Target, a thioredoxin family protein from Microbacteriaceae: MRVEIRHTADCPNWEQAGRMVRQALIATGHPDVEIGSREIRTPQDAENFPYAGSPTLVLDGVDIFPGAERIVDLACRLYATPNGLAGLPTLDQLTNAIAARRRVDRG

Starting design, a 70-residue minibinder: QSAIYERVKAKYRKPDVTPEVVEDPNGRYVAAFIPKDGSPAVDRIIISKELAEKVVKEMSGVTLIKIKPQ

Predicted complex (target, then binder):
């Protein structure tokens, strides 16, 4: 089990995304899961794997928040949250998405 | 530029999304397509500042939202 944060160099949110992923992994019983990062520098980099803007959070090769169209531009990713649009999901959204993903994988 | 505006208009006509224009933390502008079903996944098209202003001015119910760094 591995999480990868896909981000642009100028993304102001990707380090906070890493901290949130760690918190969500702890809350779901996965404190030792590896968190890595991948810098997206060009549109060509984005074509090789799931990416919908910076940051995109991938668990075992699959976007934690599926359904966004894949993109190749370098603009920030947007998340719809209960408090409006943001550059990151809430901790609750991330925690629930990780927990739901684990249930599907086991079933 | 005109082709991008037509794409934005076509997507904003779809009944399953709420349209907004967004300035991201790096000063880039996007037309955002916010799902009405509560999904956190948001589609968007990068647009110029000039087109963002035109969309907000010309399309009813579309506002400009500025996203802050976290």
């Amino acid at each position: 089990m591995r999480v990868e944060i896909r981000h642009t160099a100028d993304c102001p949110n990707w380090e906070q995304a890493g901290r949130m992923v760690r918190q969500a992994l702890i809350a779901t019983g996965h404190p030792d899961v590896e968190i890595g990062s991948r810098e997206i520098r060009t549109p060509q980099d984005a074509e090789n794997f799931p990416y919908a803007g910076s940051p995109t959070l991938v668990l075992d090769g699959v976007d934690i928040f599926p359904g966004a169209e894949r993109i190749v531009d370098l603009a920030c990713r947007l998340y719809a949250t209960p408090n409006g649009l943001a550059g990151l999901p809430t901790l609750d959204q991330l925690t629930n998405a990780i927990a739901a993903r684990r249930r599907v994988d086991r079933g | 530029q005109s082709a991008i505006y037509e794409r934005v208009k076509a997507k904003y006509r779809k009944p399953d999304v709420t349209p907004e224009v967004v300035e991201d933390p790096n000063g880039r502008y996007v037309a955002a397509f916010i799902p009405k079903d509560g999904s956190p996944a948001v589609d968007r098209i990068i647009i110029s500042k000039e087109l963002a202003e035109k969309v907000v001015k010309e399309m009813s119910g579309v506002t400009l939202i500025k996203i802050k760094p976290q």

The target site is mostly loops, including Asp10, Pro12 and Asn13, much of the stretch from Phe65 to Ala80, and Leu85 through Leu88. All structures and binding outcomes here are computed, and none has been measured.

What does the swap R44E do? The binder's Arg44, on its third strand, forms a salt bridge with target Asp73 and hydrogen bonds to the backbone of Ala75 and Cys76. The swap is predicted to diminish binding sharply. No reliable bound arrangement emerges, probably because glutamate cannot donate those bonds and brings negative charge toward Asp73.

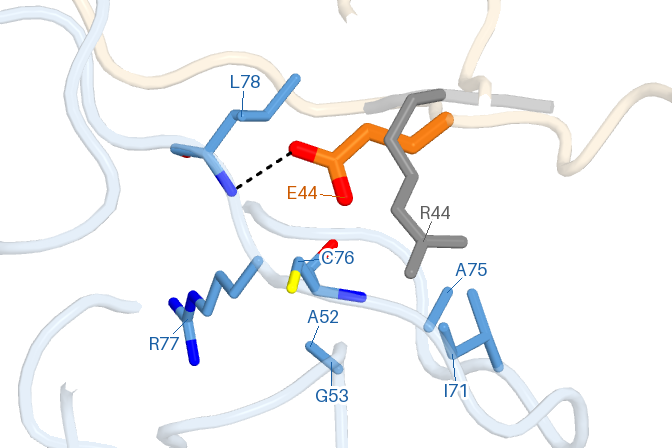
R44E near target Ala75, Cys76 and Arg77, with the old side chain gray, the new one orange and target residues blue. Only one of the repeated predictions is pictured each time, with dashes for its possible hydrogen bonds; some don't hold up in repeat predictions, and the text doesn't count them.

How does S39W fare? The binder's loop residue Ser39 only grazes target Ala80. Predicted binding is essentially unchanged. Tryptophan lies against target Phe65 and Pro66 and hydrogen bonds to the Pro66 backbone, but lost bonds to Asp10 elsewhere may cancel the gain. Serine stays.

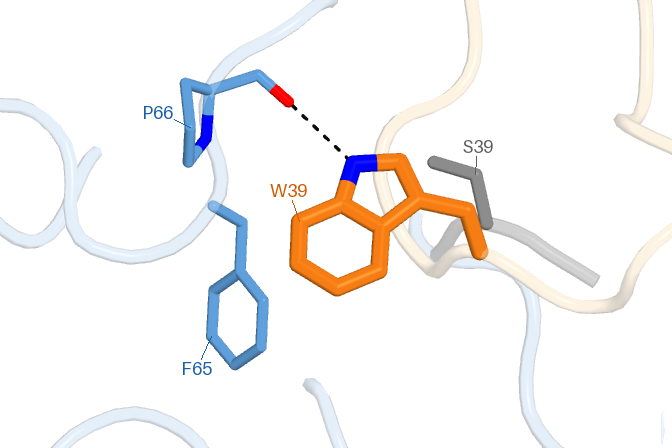
S39W beside target Phe65 and Pro66.

What happens with V22S? Val22, on the binder's first strand, rests against target Leu78. This variant is predicted to diminish binding greatly. It finds no convincing placement, perhaps because a polar hydroxyl is poorly suited to burial beside leucine.

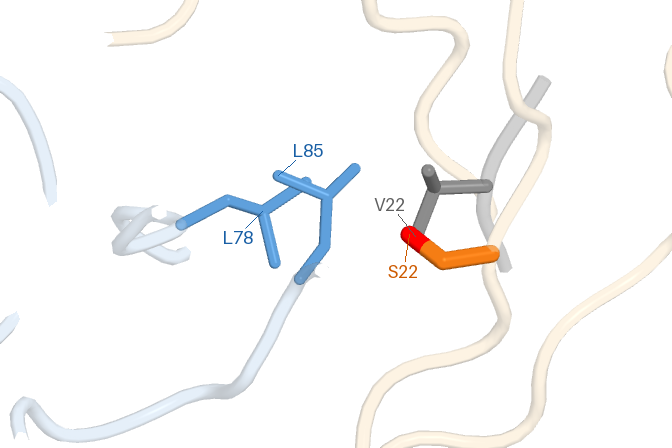
V22S with target Leu78 and Leu85.

What follows from D43L? Asp43, on the binder's third strand, touches target Ala68 and Glu69 and hydrogen bonds to the Glu69 backbone, despite their like charges. A steep drop in binding is predicted. The complex cannot be modelled with confidence, suggesting that a small polar group suits this spot better than a bulkier, greasy one.

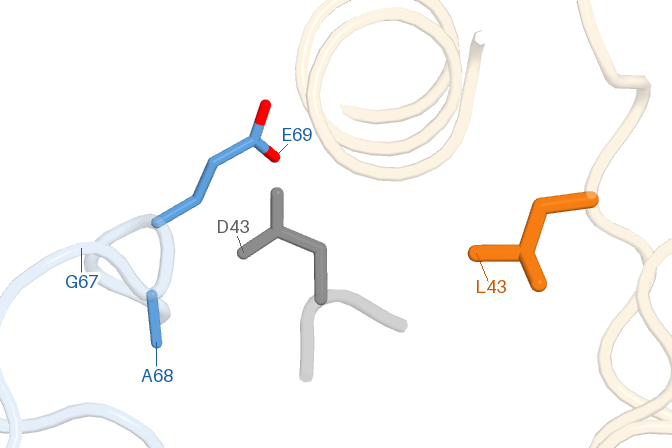
D43L laid onto the earlier design's pose, near target Gly67, Ala68 and Glu69.

And I46Q? Ile46, on the same binder strand, leans on target Asp73. The swap is predicted to boost binding, and this becomes the best design so far. Glutamine touches both Asp73 and Ala75, while binder Arg44 reaches Leu78. A polar amide is plausibly a better neighbor for aspartate than a hydrocarbon is.

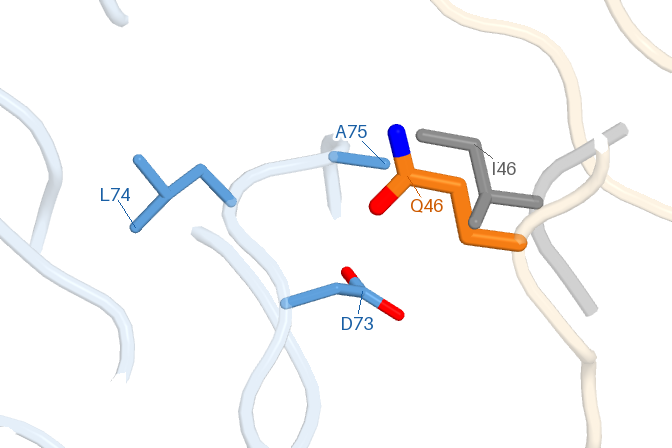
I46Q beside target Asp73, Leu74 and Ala75.

What does A41N do on top of that? The binder's loop residue Ala41 sits against target Gly67 and Ala68. A boost in binding is predicted, so Asn41 joins Gln46 in the best design so far. Its amide hydrogen bonds to target Arg77 and the backbone of Phe65 and Pro66, likely outweighing the loss of bonds from binder Lys11 and Asp43 to Glu69.

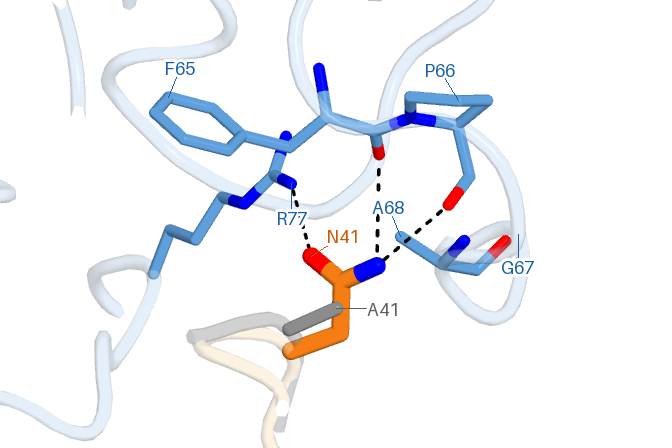
A41N among target Phe65, Pro66, Ala68 and Arg77.

How does A32L turn out? Ala32, on the binder's second strand, just brushes target Leu78. The swap is predicted to diminish binding severely. Leucine does meet Leu78, but binder Val22 loses that contact, and Asp24 and Pro25 lose packing with target Cys76 and Pro12. The added bulk seems to displace its neighbors.

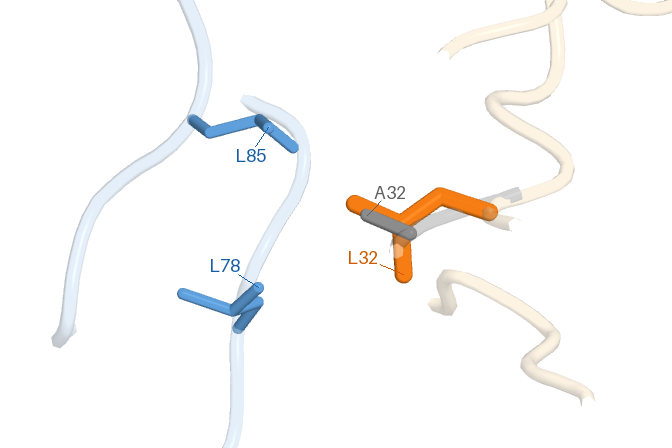
A32L with target Leu78 and Leu85.

What about P69L? Pro69, in the binder's tail, nestles against target Pro12. Predicted binding falls a long way. Leucine hardly reaches Pro12 or Asn13, and binder Gln70 loses its hydrogen bonds to the backbone of Gly87 and Leu88. Proline's rigid ring may hold the tail in position.

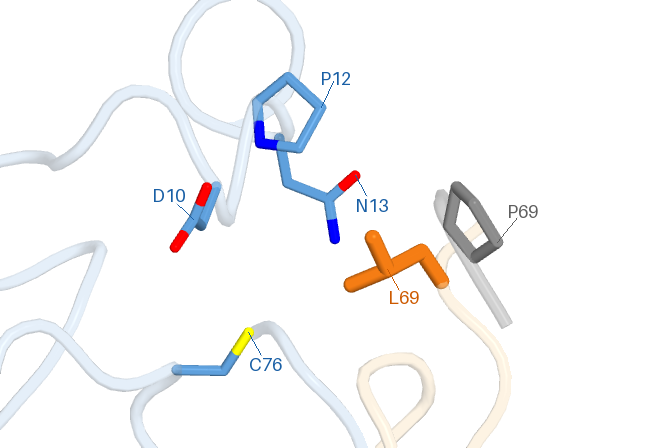
P69L near target Pro12 and Asn13.

What comes of I67A? Ile67, on the binder's fourth strand, contacts target Leu85 and Ala86. This swap is predicted to diminish binding markedly. Alanine only skims Leu78 and Leu85. Binder Lys68 gains backbone hydrogen bonds, but the tail's contacts with Pro12 and Asn13 suffer, so isoleucine's bulk probably helps seat this end.

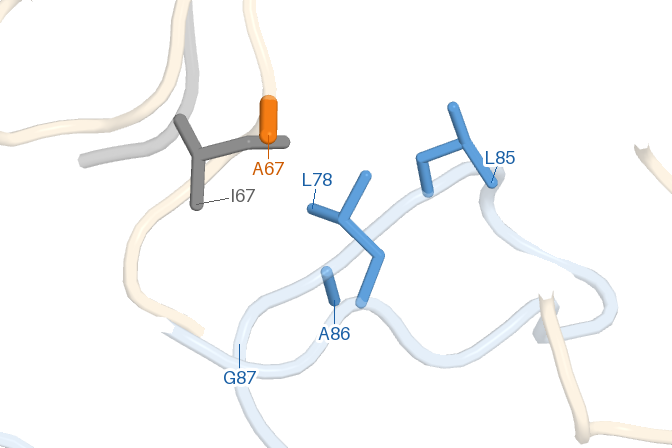
I67A with target Leu78, Leu85 and Ala86.

How does Q70G compare? The binder's terminal Gln70 lies against target Leu88 and hydrogen bonds to the backbone of Gly87 and Leu88, while its own backbone bonds to Asn13. The variant is predicted to diminish binding. Glycine keeps only the Asn13 bond, suggesting that the side chain helps fasten the tail.

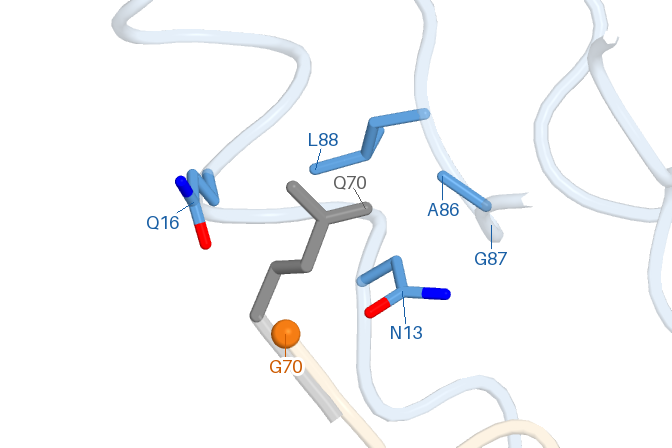
Q70G near target Asn13, Gly87 and Leu88.

What does V22M do to the binder valine resting on target Leu78? A large loss of binding is predicted. Methionine still touches Leu78, but binder Arg28 loses its salt bridge to Asp10, and Gln70 its bonds to Gly87 and Leu88. The longer chain may push the binder out of position.

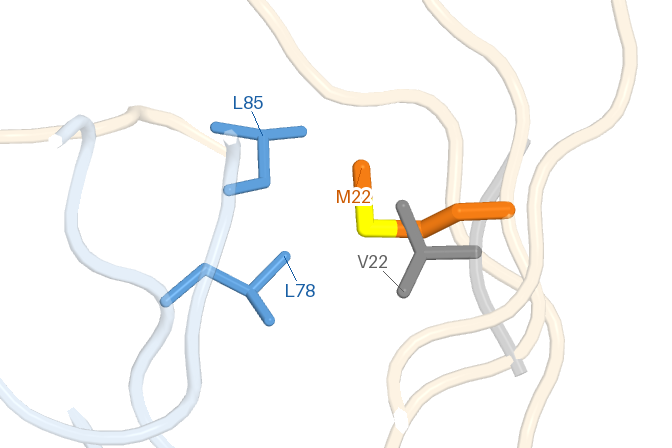
V22M with target Leu78 and Leu85.

Where does N26K lead? The binder's loop residue Asn26 hydrogen bonds to both the side chain and backbone of target Asp10. The swap is predicted to diminish binding. Lysine merely lies against Asp10, forming no salt bridge, so the short amide's geometry seems more useful than an opposite charge.

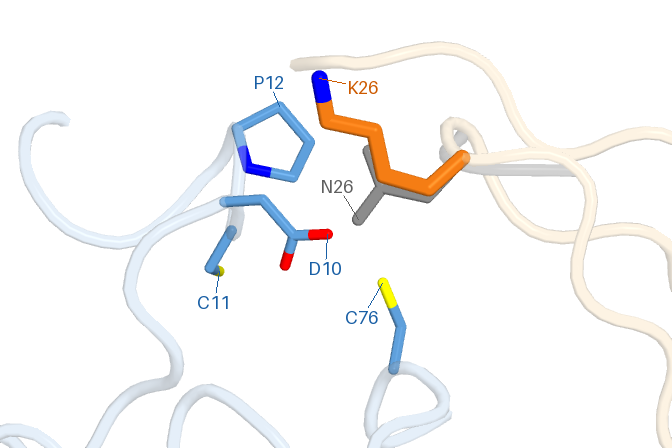
N26K near target Asp10, Pro12 and Cys76.

What is the effect of Q70E, at the binder glutamine bonded to target Gly87 and Leu88? Predicted binding declines. Glutamate touches Asn13 and Leu88 and keeps the backbone bond to Asn13, but the side-chain bonds vanish. Although similar in shape to glutamine, it cannot donate to backbone carbonyls, which likely explains the loss.

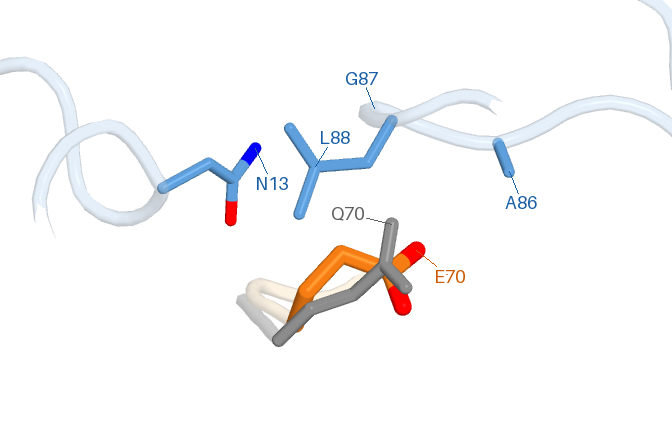
Q70E near target Asn13, Gly87 and Leu88.

How does P69Y fare, replacing the binder proline that meets target Pro12? It is predicted to diminish binding. Tyrosine covers Pro12 and Asn13, yet binder Gln70 loses its bonds to Asn13 and Gly87. As with leucine, giving up proline appears to unsettle the tail.

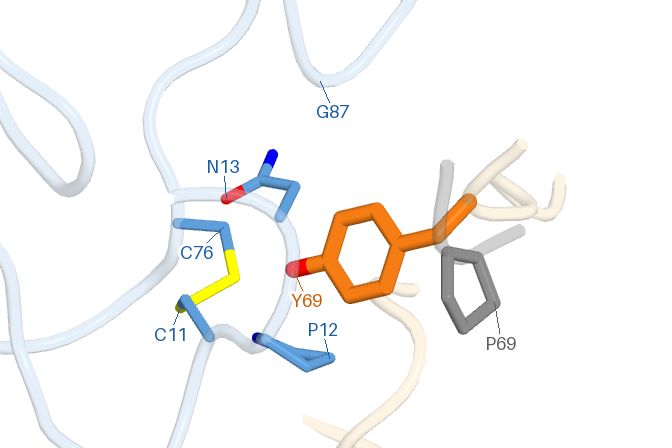
P69Y beside target Pro12, Asn13 and Gly87.

What happens with V22A, at the binder valine touching target Leu78? The swap is predicted to boost binding and is carried into the best design so far. Alanine only brushes Leu85, but binder Ile67 now reaches Leu78 and Ile65 reaches Leu85. A small nonpolar group probably lets these neighbors settle in, without methionine's bulk or serine's hydroxyl.

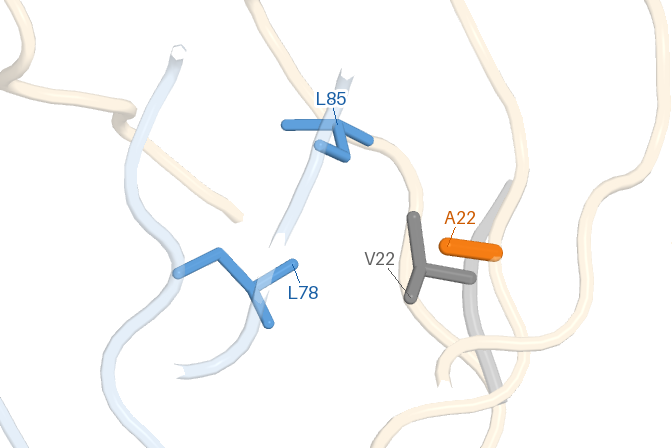
V22A with target Leu78 and Leu85.

What does Q70A do in this background? Binder Gln70 now lies against target Leu88 and bonds to its backbone, and to Asn13. The variant is predicted to diminish binding strongly. Alanine keeps the Asn13 bond and touches Gln16 and Leu88, but the Leu88 hydrogen bond goes, as does binder Ile65's contact with Leu85. Packing apparently cannot replace the amide.

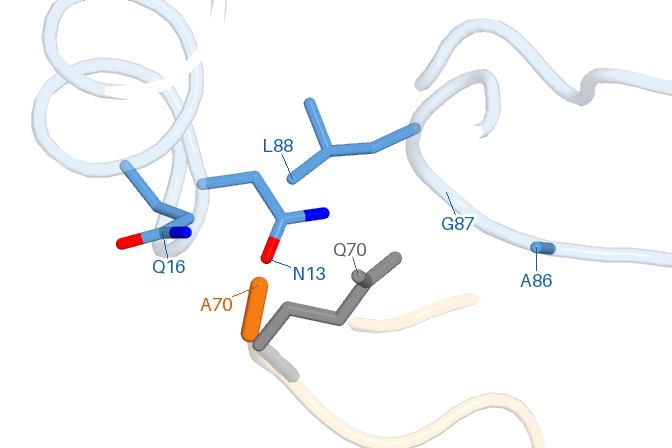
Q70A near target Asn13, Gln16 and Leu88.

The best design overall carries I46Q, A41N and V22A, and is predicted to bind far better than the start, with a confidently modelled interface: QSAIYERVKAKYRKPDVTPEVAEDPNGRYVAAFIPKDGSPNVDRIQISKELAEKVVKEMSGVTLIKIKPQ

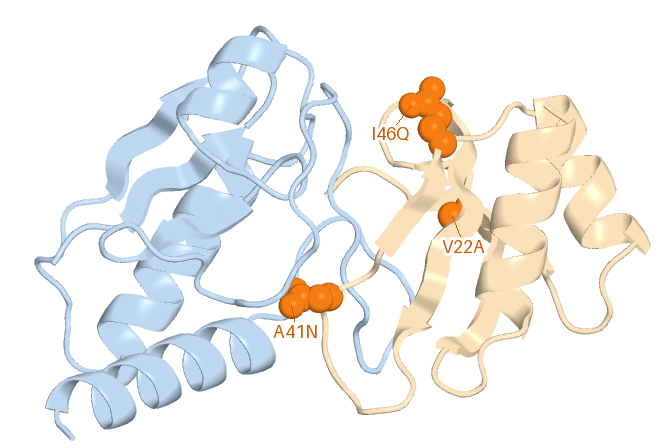
The final complex, with the target pale blue, the binder pale orange and the changed side chains as orange spheres.

For this target, the predictions favor a snug nonpolar patch over its Leu78 and Leu85, supplied by binder Ile34, Val42, Ile65 and Ile67. Position 67 needs bulk, while nearby positions 22 and 32 do best as alanine. Binder Pro69 is preferred against target Pro12.

Around that patch, they favor amides: binder Asn41 for target Arg77 and the Phe65 and Pro66 backbone, Asn26 for Asp10, and Gln70 for the Leu88 backbone. Binder Arg44, bonded to the Cys76 backbone, and Asp43 are worth keeping. Gln46 is also favored, though it makes no clear contact in the final model.

The predictions argue against crowding positions 22 or 32, serine at 22, glutamate at 44, leucine at 43, and giving up the amide at 26 or 70. A new contact tends to help little when it costs established ones elsewhere.